# Design review: a minibinder for a Flavobacteriaceae DUF1569 protein

Target, a DUF1569 domain-containing protein from a Flavobacteriaceae bacterium: MTYSSEDILTYRSMELEFDLLIKCLYKLDVKSTANWGKMNSNQMLRHCNNFIEVSLGLKKIGLKTKIFGKVGGKLFLRYLTSINFEISRYPRNSPTLKEFKPKEIIIDFEEETMKLVKNIKQIKKIKTKFTYHQIYGKITTDLFKKLMYFHTSYHLNQFGLLNNKS

Starting minibinder, 67 residues: MVELTREELQAAVDFNDGLNGEGASAEQIKKAFKIFSEVFDEPENKEPVKKFAQIMADHAKKLLEEQ

Predicted complex (target, then binder):
């Protein structure tokens, strides 16, 4: 089985992108503030970890969210594909699912940062052609990785990090 | 590629009509806000949710035209 040249280039790009994302996370400070929205840095880290852990199946979601994901989630992925996963084209303050909300009052900044780094490294290790997403079902690993990068990079950009235009 | 049926695309349009449409029936409005309250984290301001629903509905309408 051979991958197309576009598939090979995509995998190399995503490896570099995740490495840059990790490097960017080490620039975050517990006192960093968002350019918009209400989350502090700890809440943003927890929100990103919740998103990844739900996506990997490490945190369970409610039945109503699963039902919504069959339609709303599929449409959302088609929309993100239509804007080429570009953060600048995605609206600010968009709603989030209840399962991603950072519910805890006390969050250890260093522990949460290292957890996010670990979760990103787990995503990098996925080499299968397809990945099962708890909300979106079976999707290509390319699409899965693009979604994982998009979400965390969006929030780092919200905090004034990762200021490139893609 | 993720595929949606015509019925699934229409459901997104109907959801937006319940939140944003001036001609929405009481049933459409009730259904839309029930879904919202059960799934999304409730923001202090509903305008971003309404904007997001419109964006999704616009995309769904575009996909309906392609089918």
């Amino acid at each position: 089985m051979t991958y197309s040249s576009e598939d090979i280039l995509t995998y190399r790009s995503m490896e570099l992108e995740f490495d840059l994302l990790i490097k960017c996370l080490y620039k975050l400070d517990v006192k960093s503030t968002a350019n918009w929205g209400k989350m502090n840095s700890n809440q943003m880290l927890r929100h990103c970890n919740n998103f990844i852990e739900v996506s990997l199946g490490l945190k369970k979601i409610g039945l109503k969210t699963k039902i919504f994901g069959k339609v709303g989630g599929k449409l959302f992925l088609r929309y993100l594909t239509s804007i080429n996963f570009e953060i600048s084209r995605y609206p600010r303050n968009s709603p989030t699912l209840k399962e991603f909300k950072p519910k805890e009052i006390i969050i250890d900044f260093e522990e949460e940062t290292m957890k996010l780094v670990k979760n990103i490294k787990q995503i990098k290790k996925i080499k299968t052609k397809f990945t099962y997403h708890q909300i979106y079902g079976k999707i290509t690993t390319d699409l899965f990785k693009k979604l994982m990068y998009f979400h965390t990079s969006y929030h780092l950009n919200q905090f004034g990090l990762l200021n490139n235009k893609s | 590629m993720v595929e949606l049926t015509r019925e699934e695309l229409q459901a997104a349009v109907d959801f937006n009509d319940g939140l944003n449409g001036e001609g929405a029936s009481a049933e459409q409005i009730k259904k839309a806000f029930k879904i919202f309250s059960e799934v999304f984290d409730e923001p202090e301001n509903k305008e971003p949710v309404k904007k997001f629903a419109q964006i999704m509905a616009d995309h769904a309408k575009k996909l309906l035209e392609e089918q």

The site combined a helical stretch of the target, including F68, K74, L75, R78 and Y79, with target loop residues from Y90 to K101. The binder's N-terminus lay against the helical stretch, while helix 2, the loop after it and helix 3 together spanned both surfaces. All structures and binding effects here were computed, and none was measured experimentally.

Each design mutated the best design so far, and only improvements were carried forward.

## Helix 3 and the supporting helices

P48E replaced a helix 3 proline that only grazed target N93 and P95. With this variant, the binder was predicted to bind more tightly, and the mutation was kept. E48 packed against target N93, while binder V49 lost target P95. A flexible polar side chain may have suited this loop better.

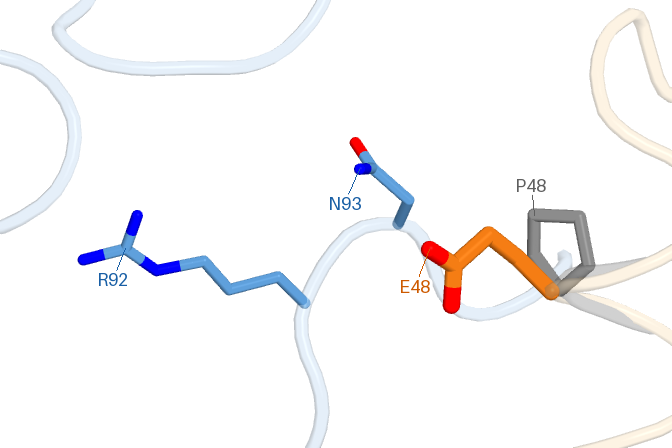
P48E is shown near target R92 and N93, with the old side chain gray, the new one orange and target residues blue. Here and below, any dashes link polar atoms that lie close in one sampled model; the text follows the consensus of the predictions, so the two can differ.

E8V/A60M changed a helix 1 glutamate that touched target V71 and formed a salt bridge with K74, and a helix 3 alanine against target L75. Once both were introduced, the modelled interaction weakened greatly. No reliable pose emerged; a lost charge pair and crowding at position 60 were both plausible causes.

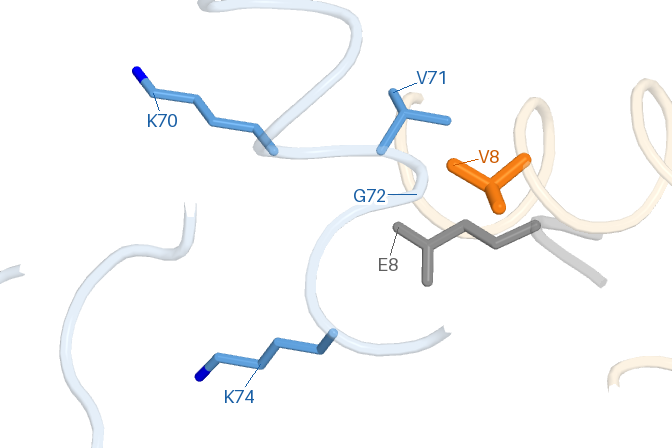
E8V is shown with target K70, V71, G72 and K74.

A26P/I29T altered two helix 2 residues without steady target contacts. In silico, the pair raised affinity, and it was carried forward. Neither new residue engaged the target, so the contacts did not explain the gain.

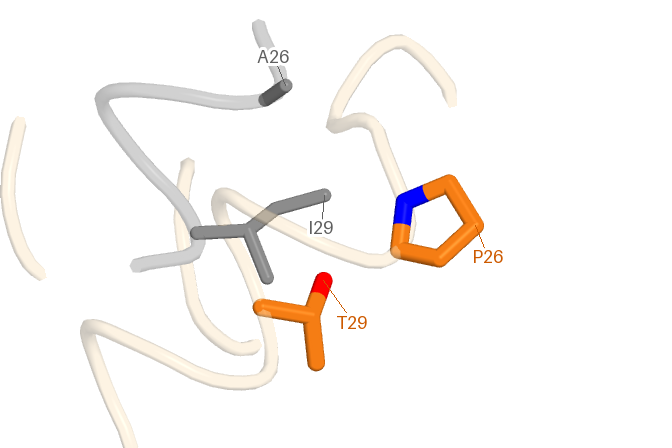
A26P/I29T is shown with the old binder overlaid on the new pose and no target residue nearby.

## The central loop region and the N-terminus

F36Q/E42D changed a helix 2 ring resting on target P95 and a loop glutamate with no lasting target contact. The variant was predicted to bind far more loosely. It could not be placed confidently, perhaps partly because glutamine was a poor partner for the nonpolar proline.

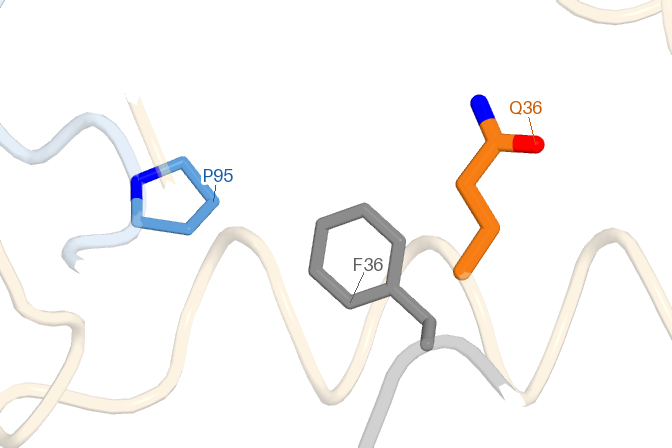
F36Q is overlaid on the earlier pose beside target P95.

E3K/L4F changed the N-terminus, where E3 made a backbone hydrogen bond to target K74 and L4 lay against target K74 and L75. With these mutations, the computed interaction weakened sharply. F4 kept both neighbours, but K3 disengaged and binder E8 lost its salt bridge. Added positive charge near a basic surface, or the larger ring, may have disturbed the segment.

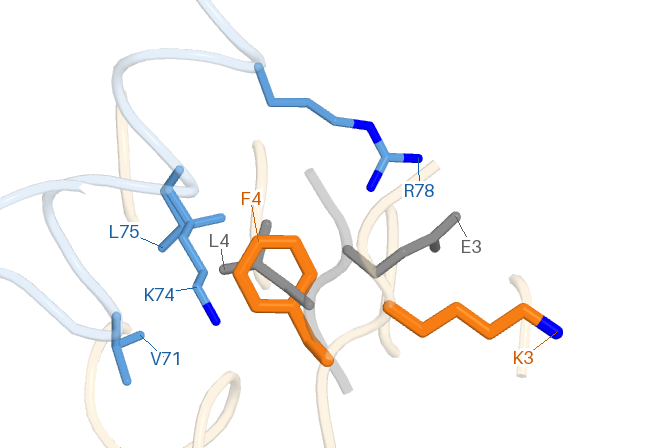
E3K/L4F is shown with target V71, K74, L75 and R78.

F36Q alone again removed the ring from target P95. In silico, it lowered affinity, though less than F36Q/E42D had. Q36 made no steady contact, and nearby backbone hydrogen bonds rearranged, with binder D41 losing its bond to target T96. The ring probably helped hold the two loops in register.

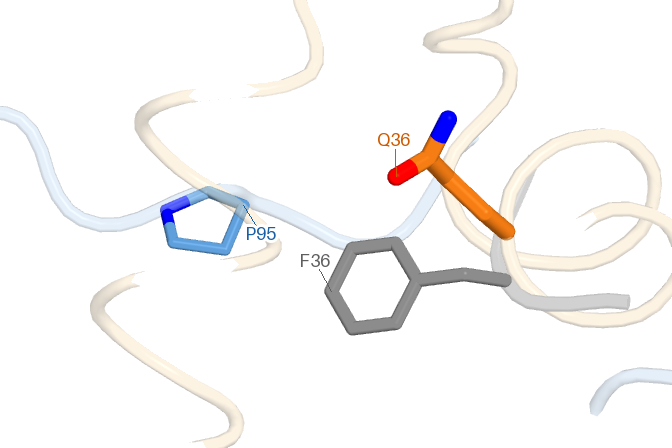
F36Q is shown beside target P95.

L4W/M56Y replaced the leucine against target K74 and L75 and a helix 3 methionine against target L75 and Y79. This binder was expected to bind much more loosely. No dependable pose was found, possibly because two large rings could not fit around target L75.

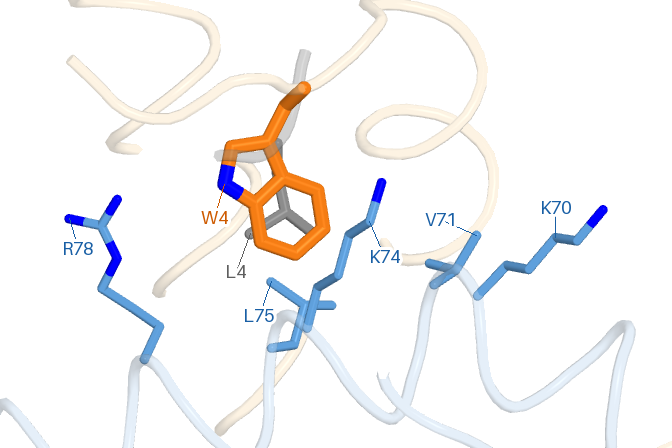
L4W is shown with target K70, V71, K74, L75 and R78.

F33W/E42D changed residues in helix 2 and the following loop, neither in steady contact with the target. Once they were introduced, the predicted interaction strengthened, making this the best design so far. W33 and D42 also lacked steady contacts, leaving the gain unexplained and neither mutation individually credited.

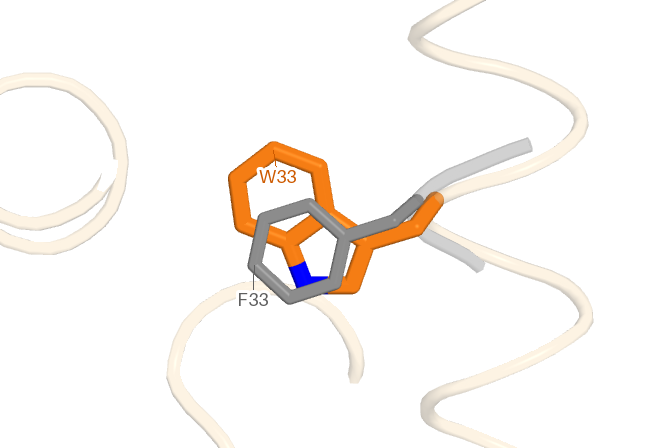
F33W is shown with no target residue close enough to draw.

F40L/E44R replaced a loop ring packed against target F68, P95, T96 and L97, and a glutamate paired with target K38. In silico, affinity fell steeply. The pose shifted and neither new residue held a contact. Leucine may have underfilled the ring's space, while arginine may have repelled the lysine.

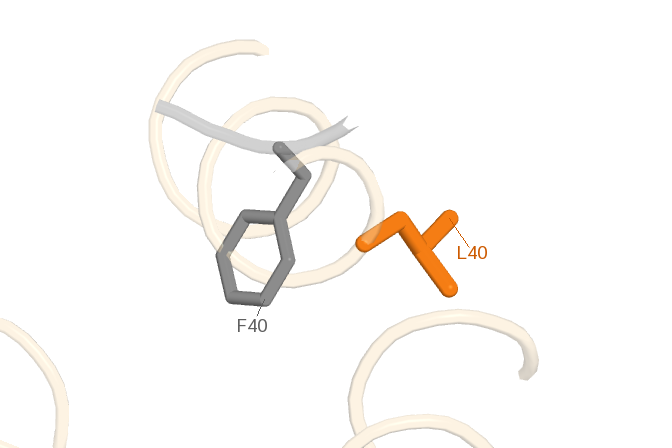
F40L is shown with the old binder overlaid on the new pose and no target residue nearby.

V2T/F40D changed that same ring and a valine that touched target K74 and L77 and made a backbone hydrogen bond to R78. The variant was predicted to bind far more loosely. T2 only brushed target K74, and D40 formed a salt bridge with target K101. That bridge apparently could not make up for the lost nonpolar packing.

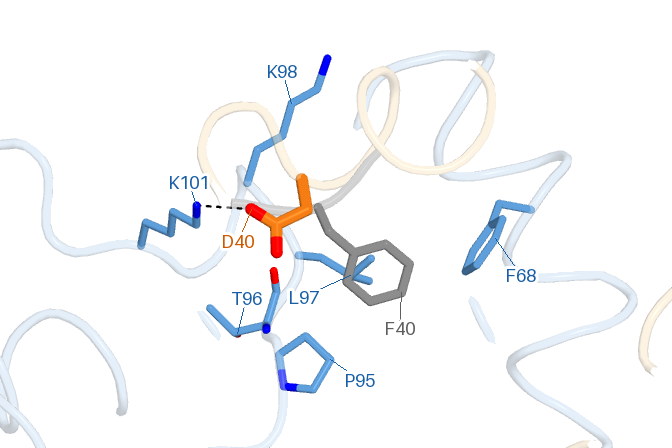
F40D is shown with target F68, P95, T96, L97, K98 and K101.

## Along the target's helical stretch

L4F/E38D changed the leucine beside target K74 and L75 and a helix 2 glutamate salt-bridged to target K64. With both in place, the modelled interaction weakened. The new residues kept those contacts, but binder V2 lost target L77 and binder H59 lost its hydrogen bond to target R78. That bond had also vanished with E3K/L4F, suggesting that F4 displaced its neighbours.

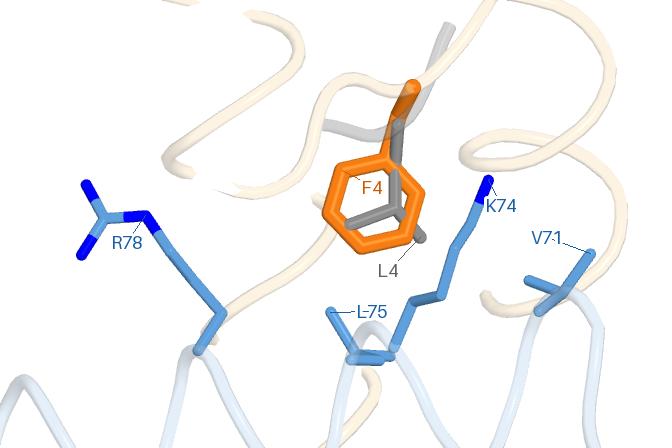
L4F is shown with target V71, K74, L75 and R78.

V13L/V39I enlarged two valines: V13 had no steady target contact, while V39 touched target K64, T65 and F68 and bonded to the K98 backbone. In silico, affinity was essentially unchanged, and the pair was not kept. I39 retained all but target T65, and L13 stayed off the interface, so modest aliphatic growth seemed tolerable.

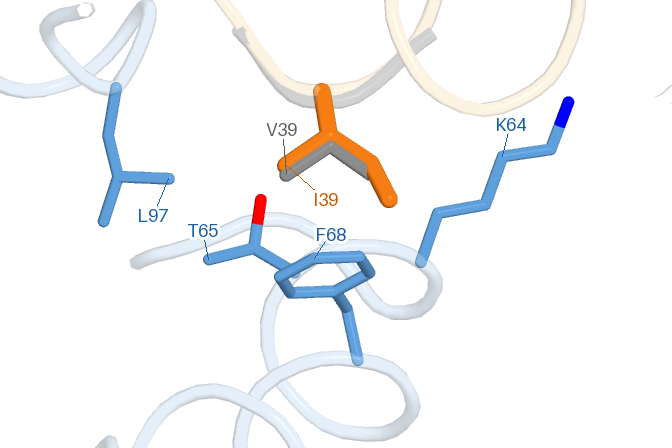
V39I is shown with target K64, T65, F68 and L97.

E3N/L4M revisited the backbone bond to target K74 and the packing against target K74 and L75. The variant was predicted to bind about as before and was set aside. N3 merely grazed target K74, while M4 preserved leucine's contacts, probably because its flexible chain fitted the same space.

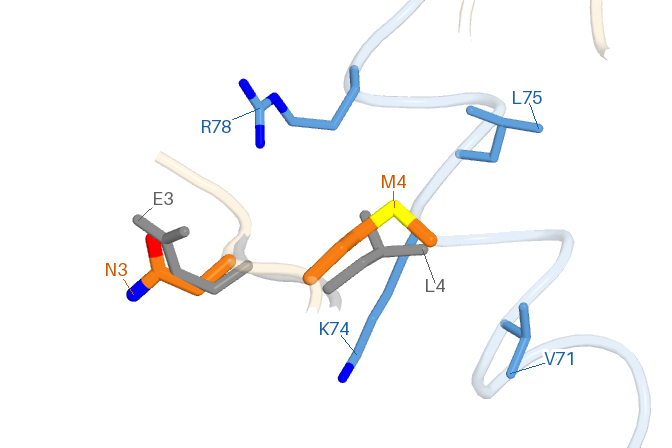
E3N/L4M is shown with target V71, K74, L75 and R78.

## The target's loops and neighbouring helical surface

L4Y/E48W replaced the same leucine and the glutamate against target N93. Once they were introduced, the computed interaction weakened greatly. Y4 moved to target K70 and V71, W48 lay against target P91, S94 and P95, and binder V2 lost its hydrogen bond to target R78. The new contacts may have come at the expense of the N-terminal fit.

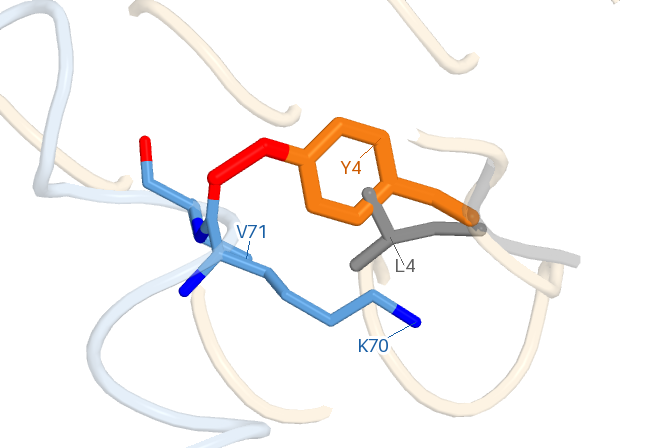
L4Y is shown near target K70 and V71, with the old binder overlaid on the new pose.

S37T/E48A changed a helix 2 serine with a backbone hydrogen bond to target K98, and again the glutamate on target N93. In silico, the pair lowered affinity. T37 lost the bond, A48 only skimmed target N93 and P95, and binder E38 lost its salt bridge. Either branching at 37 or shortening at 48 could have been responsible.

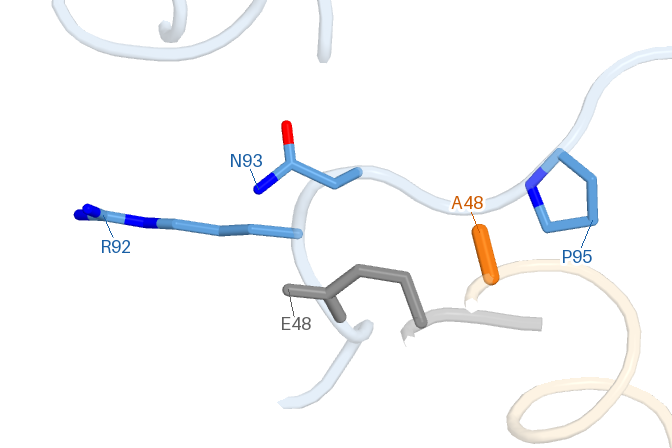
E48A is shown with target R92, N93 and P95.

L9F/E44L replaced a helix 1 leucine that scarcely reached target L75 and the glutamate paired with target K38. This binder was expected to bind more loosely. F9 brushed target R78, and L44 made only glancing contact around target K38. The missing salt bridge was the likeliest cause, although it was not tested alone.

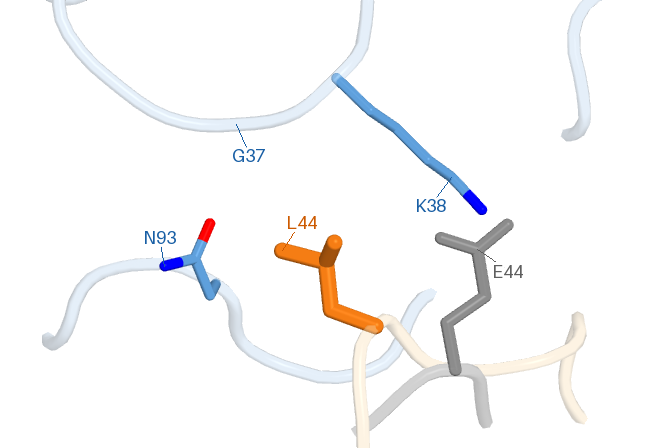
E44L is shown with target G37, K38 and N93.

V39F/H59L changed the valine against target K64, T65 and F68, and a helix 3 histidine that touched target R78 and Y79 and bonded to the R78 backbone. With these mutations, the predicted interaction weakened severely. No trustworthy pose remained. The ring may have been too large, and leucine's side chain could not form a hydrogen bond.

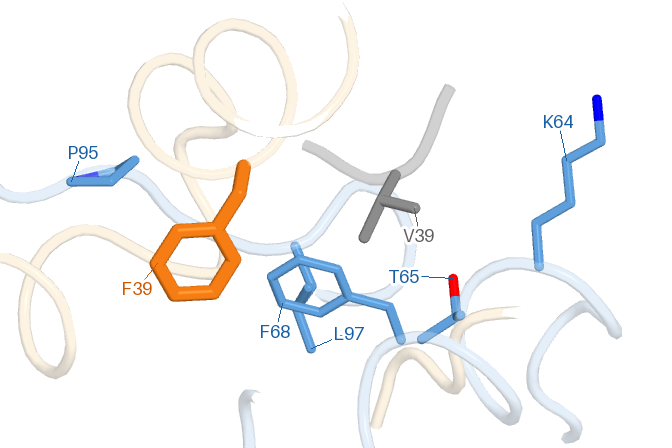
V39F is overlaid on the earlier pose with target K64, T65, F68, P95 and L97.

E38W/F40Y replaced the glutamate paired with target K64 and the ring among target F68, P95, T96 and L97. In silico, affinity dropped sharply. The binder had no reliable placement, perhaps reflecting the lost charge or a hydroxyl forced into nonpolar surroundings.

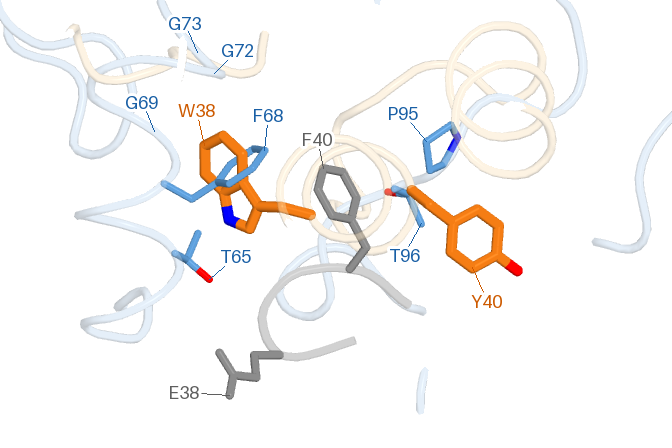
E38W/F40Y is overlaid on the earlier pose near target residues including T65, F68, P95 and T96.

## The whole interface

The best design overall carried A26P/I29T/F33W/E42D/P48E. It had a confidently modelled interface and was predicted to bind far better than the start.

Final sequence: MVELTREELQAAVDFNDGLNGEGASPEQTKKAWKIFSEVFDDPENKEEVKKFAQIMADHAKKLLEEQ

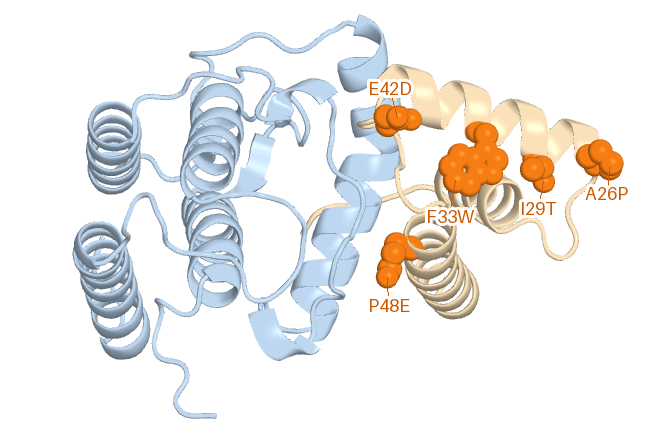
The final complex is shown with the target pale blue, the binder pale orange and the mutated side chains as orange spheres.

The predictions favored nonpolar packing around target F68 and P95, supplied by binder F36, F40 and valine or isoleucine at 39, alongside backbone bonds from binder positions 37, 39 and 41. At the N-terminus they favored valine at 2 and leucine or methionine at 4. Binder F52, I55, M56, H59, A60 and L63 formed the helix 3 face, though none was varied alone.

Around this packing, the favored designs paired binder E8, E38, D41 and E44 with target K74, K64, K101 and K38, respectively, and set binder E48 against target N93. Positions without target contacts also yielded predicted gains.

The predictions argued against aromatic residues at binder position 4, replacing F36 or F40, and removing the lysine-facing acids. Only P48E and F36Q were tested singly, so the other preferences were inferred from paired mutations.